An arginine projects from one helix of this site, near a leucine, an aspartate and several small alanines that make up a partly greasy, partly charged surface. The target was a transcriptional regulator from Actinomycetes (the sequence may be just one domain of it), and the binder was a nanobody. All structures were computed, and each change in binding reflects how a prediction model rated that variant's interface, so nothing here was measured.

Target sequence: MRVALLAQAAAREHSSGVVESIEAELTRDAATLLAVAADPVRLTLLNRLAASGTRCVCDLQLDPPIPANLLSYHLRMLREAGLVTTARRGRWVDYTLAEDALERLHAALPVAAATRAECGSCR

Starting nanobody, numbered sequentially rather than by an antibody scheme: QVQLVESGGGLVQAGGSLRLSCAASGSITAFQYVGWYRQAPGKQRELVAAISDLGTIAYADSVKGRFTLSRDNAKNTVYLQMNSLKPEDTAVYYCNVKGRYEYWGQGTQVTVSS

Structure prediction before any mutation:
């Protein structure tokens, strides 16, 4: 059996006429991580965990509350992206911001260069 | 801060192999990508191989199938295994970490004789 996926991939590249650079491949991964954080619910959850460390799922509900399955969905997305970790405590699940979560999010953004203001009169 | 130290460069005959290492003095826990650039005399610096934060490994077309990037998290080290070396692989190879800040090693010379 031949890999039909390779044939389809080749046809797609030929159709588009664009070969993706290796930097573009790597940038897509950074964009994927940022997209996980770029949701009002998920960013709120990240803010709370960054401020207070470990929280039980019962302490993570929004105000006004959202459906429990939706909260679980958002927490799962954060966990699958490695932005939060979980630990079982009896019947409870505790959520903690992953040790490197904020550094990973900052690293996914463009490299910041130190610059001084270019307009001295705009003070 | 992070300092990057490359090693493993040298002189090798065409068809030979070298293994480059890049050891970081600090923790490299977060990055967009980490990998290797090279610059041959009279040419622009080019990205040769890199690994992303999510573990995607990408190679320049000119080295695919010959070079293998790997990472040892315990040693805070990234490796470039270079097989089937050609004279056109002759260059200074630089380790690079791109993230919130960008870090470069000092470079290690690779020379491939015909």

In the starting model, CDR2 and nearby framework residues lay along the target's I22, E23, L26 and D29, with one CDR2 side chain reaching R104. CDR1 touched both that region and the target's E103 to L109, while CDR3 met its H106 and V111. All mutations were in the nanobody, and each variant was compared with the parent sequence, meaning the best design up to that point.

The first variant was Q32R, in CDR1. The glutamine had packed against the target's A30 and A108 and hydrogen bonded to the backbone of A107, A108 and L109. Predicted affinity fell, and the model could no longer place the nanobody with confidence. Arginine can donate hydrogen bonds too, but its broad, flat tip may have fitted poorly among these alanines.

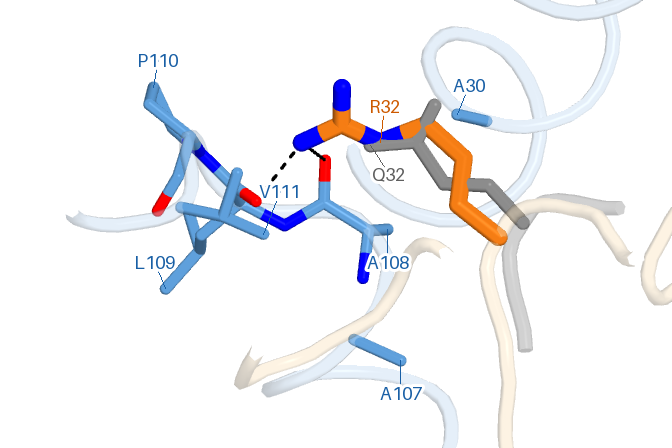
Q32R near the target's A30, A107, A108 and L109, with the old side chain in gray, the new one in orange and target residues in blue. Only one of the repeated predictions is pictured each time, with dashes for its possible hydrogen bonds; a bond that most other predictions lack is treated as absent in the text.

Next, Y33I in CDR1 was paired with G99Y in CDR3. Y33 had hydrogen bonded to the target's E23 and rested on L26, while G99 only grazed A107, L109 and V111. The pair underperformed in silico and gave no dependable pose. A branched isoleucine might have sat awkwardly, or a tyrosine might have crowded the space left by glycine, but the effects could not be separated.

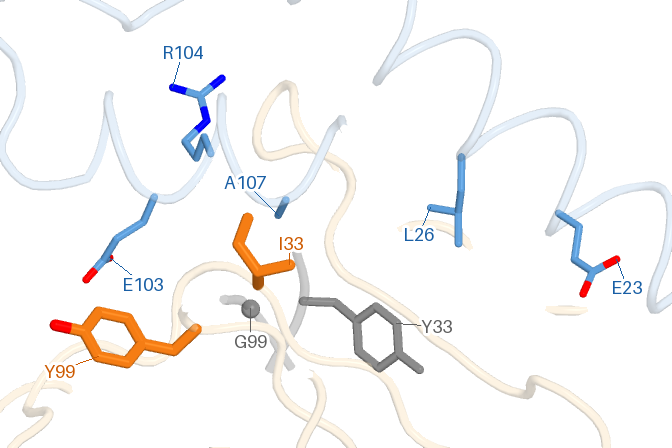
Y33I and G99Y with the target's E23, L26, R104 and A107.

A58V and R100E changed a CDR2 alanine that lay against the target's I22 and L26, and a CDR3 arginine that leaned on its H106. Predicted binding was weaker. The valine touched E25 and L26 rather than I22, the glutamate made only glancing contact, and the nanobody's framework L47 lost touch with E23. Either the added bulk or the charge reversal, near the target's acidic E103, could have been responsible.

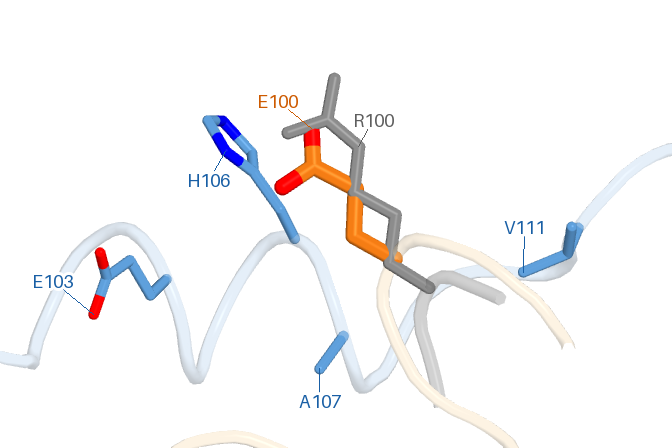
R100E with the target's E103, H106, A107 and V111.

Another variant combined Y33L with Y59V. It replaced the CDR1 tyrosine that met the target's E23 and L26, plus a CDR2 tyrosine that hardly reached I22. Predicted affinity fell sharply, with no reliable placement of the nanobody. Position 59 normally lies on a strand of the nanobody's own fold, so a mutation there might matter despite little target contact. The blame could equally have belonged to the leucine.

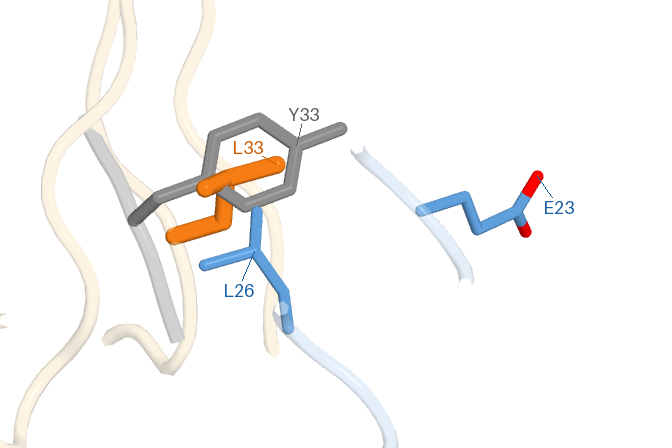
Y33L with the target's E23 and L26.

L54M exchanged the CDR2 leucine that packed against the target's D29 for methionine. Predicted binding was essentially unchanged, and the parent sequence was retained. Methionine made the same contact, as might be expected of a nonpolar side chain of similar size.

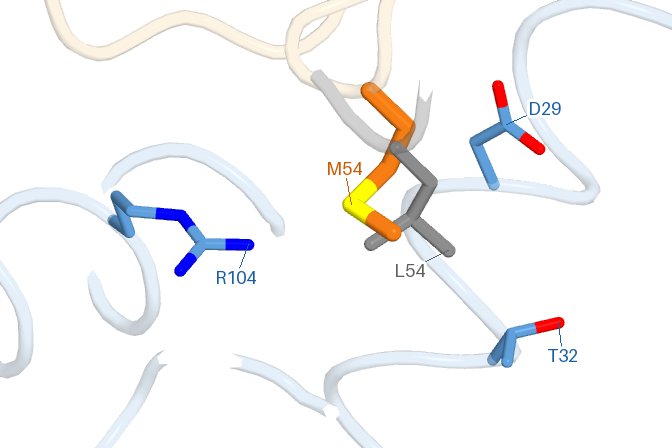
L54M with the target's D29, T32 and R104.

One position earlier, D53S removed the aspartate that formed a salt bridge with the target's R104. This variant underperformed in silico, and its pose was uncertain. Serine has no charge to pair with arginine and little surface to pack with, so it probably gave up an interaction without supplying another.

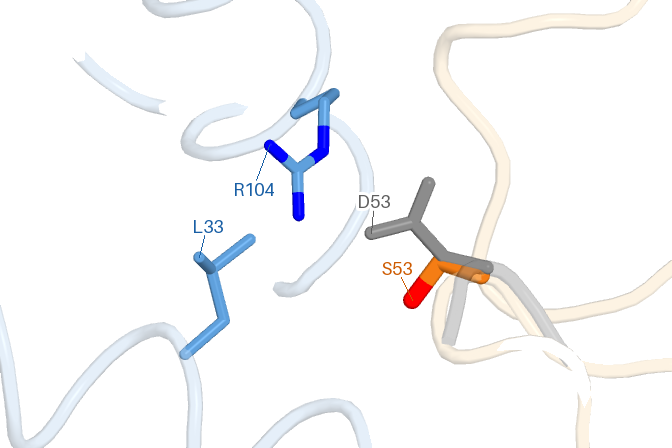
D53S with the target's L33 and R104, the two designs superimposed.

F31L shrank a CDR1 phenylalanine that only brushed the target's A107. Predicted affinity dropped, and the model did not settle on a binding mode. So faint a contact does not explain the result, though the ring may have supported the shape of the loop.

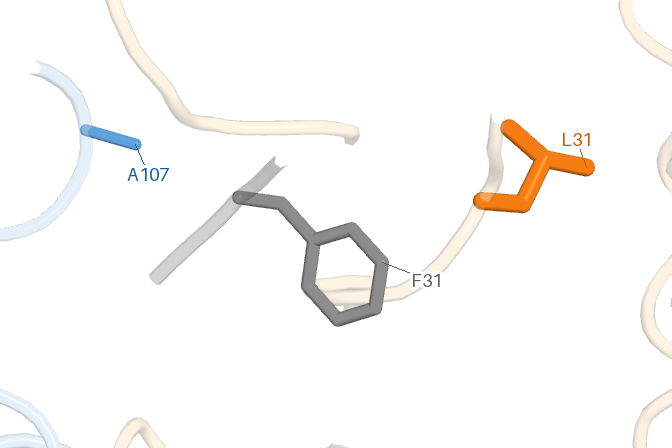
F31L with the target's A107, the two designs superimposed.

A30S was then combined with D53S. The nanobody's A30, in CDR1, had packed on the target's E103 and R104, and D53 had paired with that same arginine. Predicted binding was weaker, again without a trustworthy pose. Because D53S had already lost ground alone, this showed only that serine at position 30 did not rescue it.

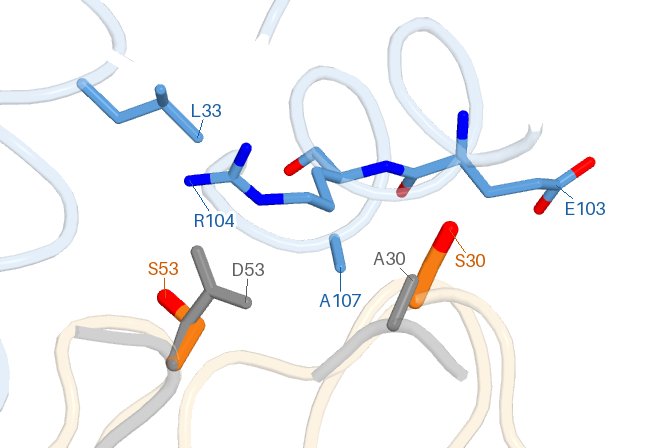
A30S and D53S with the target's L33, E103, R104 and A107, the two designs superimposed.

D53Y put a large aromatic residue in place of the aspartate paired with the target's R104. It underperformed the parent sequence in silico and could not be positioned confidently. Tyrosine can stack against arginine, but here the rigid ring may have been too large to make up for the salt bridge with good packing.

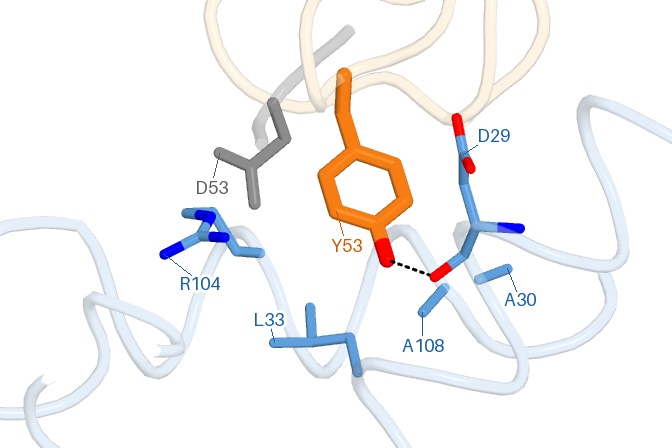
D53Y with the target's D29, A30, L33, R104 and A108.

Y33G removed the CDR1 side chain altogether, along with its hydrogen bond to the target's E23 and its packing on L26. Predicted affinity rose, and this variant became the parent sequence. The glycine made no consistent target contact, but the nanobody shifted. Its Q32 left the target's A30, hydrogen bonded to D100 and packed on D100 and R104, while the nanobody's own A30 came away from E103 and R104.

Removing the ring, or making the loop more flexible, probably allowed a better seating. That would fit the earlier isoleucine and leucine variants, which kept bulk here, although both carried second mutations. A residue with respectable contacts is not necessarily the best choice for its position.

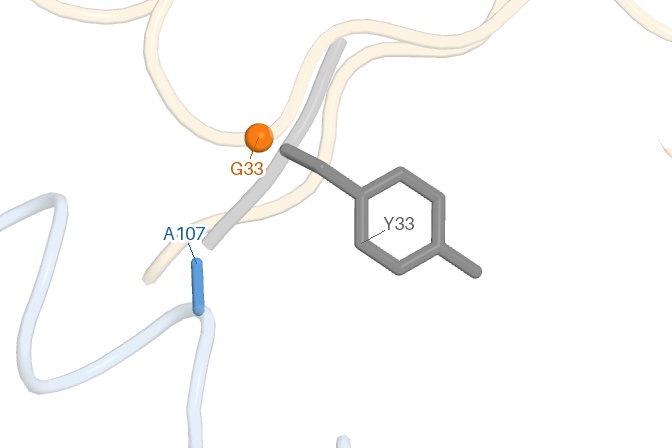
Y33G with the target's A107, the two designs superimposed.

In this pose the nanobody's L54 lay against the target's D29, T32 and L33, and the next variant was L54N. Predicted binding was much weaker, and no convincing pose emerged. Asparagine is close to leucine in shape but polar. Since methionine had been tolerated, the position seemed to need nonpolar surface, even beside an aspartate.

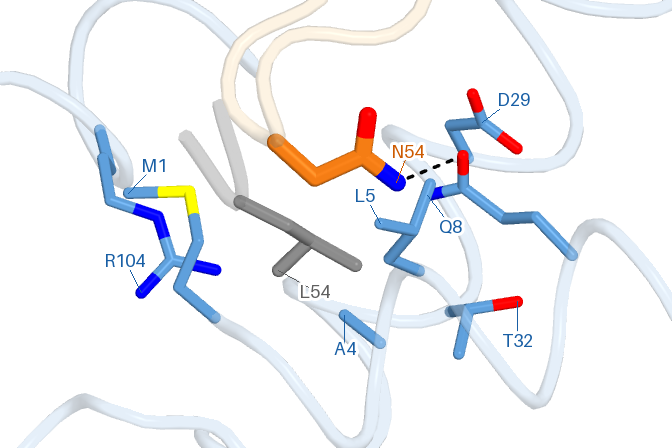
L54N with the target's D29, T32 and R104, and its M1, A4, L5 and Q8.

T29Y and L54F introduced aromatic rings together. The CDR1 threonine had scarcely touched the target's E99, whereas the leucine covered D29, T32 and L33. The variant underperformed badly in silico, leaving the binding mode unresolved. Either ring, or the combination, might have disturbed the fit, so this was no verdict on either mutation alone.

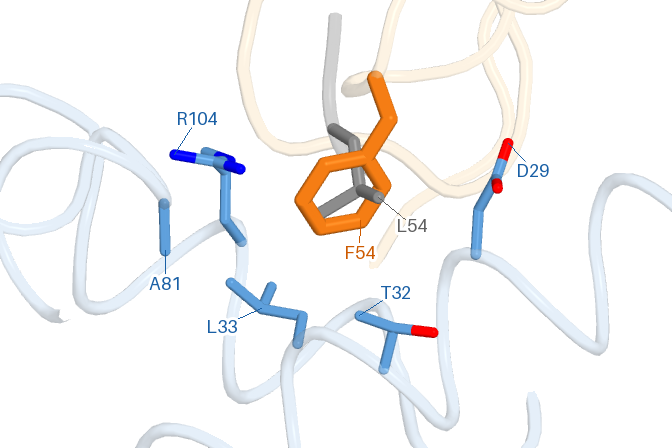
L54F with the target's D29, T32, L33, A81 and R104.

A50V and Y59M altered the two ends of CDR2, where A50 sat against the target's L26 and Y59 skimmed I22. Predicted affinity fell steeply, and the placement was unreliable. Valine may have been too bulky against L26. However, both variants that replaced Y59 fared very poorly, so losing that tyrosine was also a plausible cause.

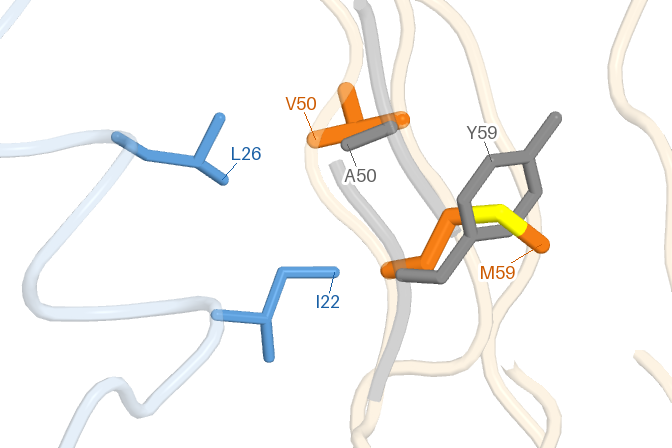
A50V and Y59M with the target's I22 and L26, the two designs superimposed.

K98Y replaced a CDR3 lysine that hydrogen bonded to the backbone of the target's A107 and L109 and packed on A107 and V111. Predicted binding was far weaker, with no well-defined pose. Backbone carbonyls at the end of a helix suit a positive group on a flexible stalk, and a stiff, neutral tyrosine probably could not serve them in the same way.

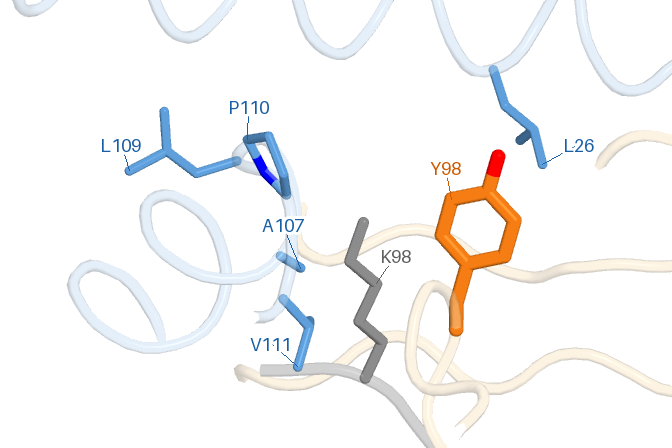
K98Y with the target's L26, A107, L109, P110 and V111, the two designs superimposed.

Q32Y returned to the CDR1 glutamine, which at this stage hydrogen bonded to the target's D100 and packed on D100, E103 and R104. The variant underperformed in silico. Tyrosine kept only the contact with R104, although the nanobody's D53 picked up A107. The ring apparently could not reproduce the fit of a slimmer, more flexible side chain.

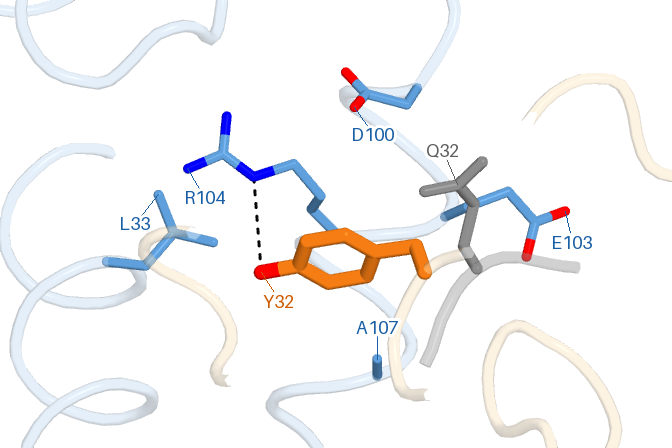
Q32Y with the target's D100, E103, R104 and A107.

Q32K replaced the same glutamine, with the same contacts to the target's D100, E103 and R104. Predicted affinity rose, and the lysine was carried forward alongside G33. The pose shifted again, placing K32 against the target's A30, A107 and A108. The nanobody's A30 regained the target's E103, and T56 hydrogen bonded to D29. D53 recovered its salt bridge with R104, giving up a backbone hydrogen bond to that residue and packing on the target's A30 and L33.

Lysine's narrow chain probably fitted between the alanines while bringing its charge toward the helix end. Arginine had done poorly here, which suggests that shape mattered as well as charge, but it was tested with Y33 still present.

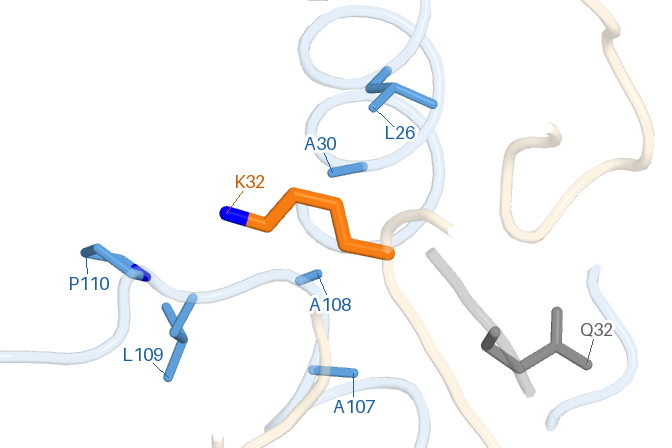
Q32K with the target's L26, A30, A107, A108 and L109, the two designs superimposed.

D53L and L54F changed neighboring CDR2 residues: the aspartate bridging to the target's R104, and the leucine then touching D29 and T32. The pair outperformed the parent sequence in silico, and both mutations were kept. L53 packed on the target's A30, R104 and A108 and had a backbone hydrogen bond with R104. F54 spread across D29, T32, L33 and A81. Meanwhile, the nanobody's R100 lost a salt bridge with E103 and its contact with H106.

Broader nonpolar packing probably outweighed the lost charge pairs, with leucine filling a space that serine and tyrosine had not suited in the starting design. Neither mutation was tested alone, so the credit belongs to the pair. The earlier setback with L54F may have come from T29Y or from the different neighbors at positions 32 and 53.

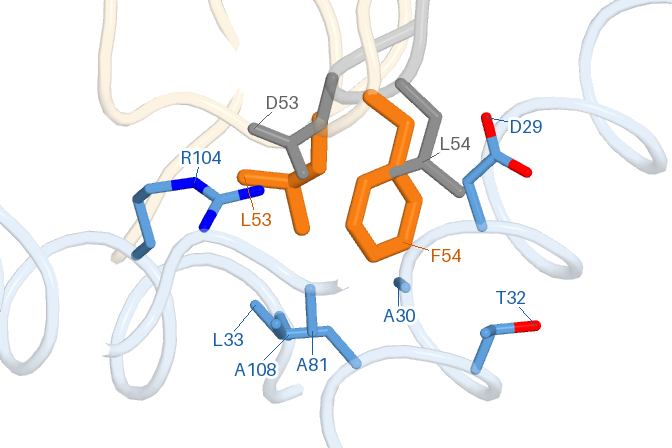
D53L and L54F with the target's D29, A30, T32, L33, A81, R104 and A108.

G99R added a long, charged side chain to a CDR3 glycine that lightly touched the target's A107, L109, P110 and V111. Predicted binding was weaker, so the glycine stayed. Arginine only grazed V111, which the nanobody's K32 now also contacted. These contacts explain little, but the loop may have needed glycine's small size or flexibility, consistent with the earlier variant containing G99Y.

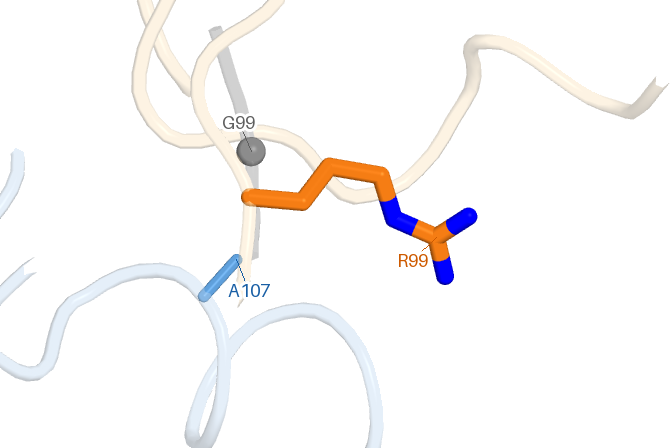
G99R with the target's A107.

The best design overall carried Q32K, Y33G, D53L and L54F. It far outperformed the starting nanobody in silico, although confidence in its predicted interface was only moderate.

Final nanobody: QVQLVESGGGLVQAGGSLRLSCAASGSITAFKGVGWYRQAPGKQRELVAAISLFGTIAYADSVKGRFTLSRDNAKNTVYLQMNSLKPEDTAVYYCNVKGRYEYWGQGTQVTVSS

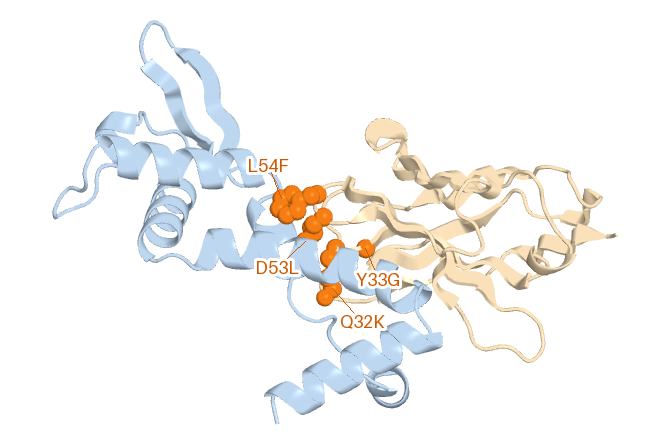
The whole final complex, with the target in pale blue, the nanobody in pale orange and side chains that differ from the start as orange spheres.

Taken together, the predictions favored a slender lysine at nanobody position 32, lying among the target's A30, A107 and A108 and hydrogen bonding to the L109 backbone, with glycine beside it at 33. They favored leucine at 53 together with phenylalanine at 54, covering the target from D29 to L33 and reaching A81, R104 and A108. Around this center, the nanobody's S52 and T56 hydrogen bonded to the target's D29, and its small A30 rested on E103 and R104. Its L47, A50 and A58 covered the patch formed by I22, E25 and L26, while R100 and Y101 met the target's loop from A112 to A114.

The predictions argued against arginine or tyrosine at nanobody position 32, serine or tyrosine at 53, and a polar residue such as asparagine at 54. They also favored leaving F31, K98 and G99 alone, and less certainly A50 and Y59, which were only changed in paired variants. On this surface, close nonpolar packing and well-placed hydrogen bonds appeared to count for more than preserving every salt bridge.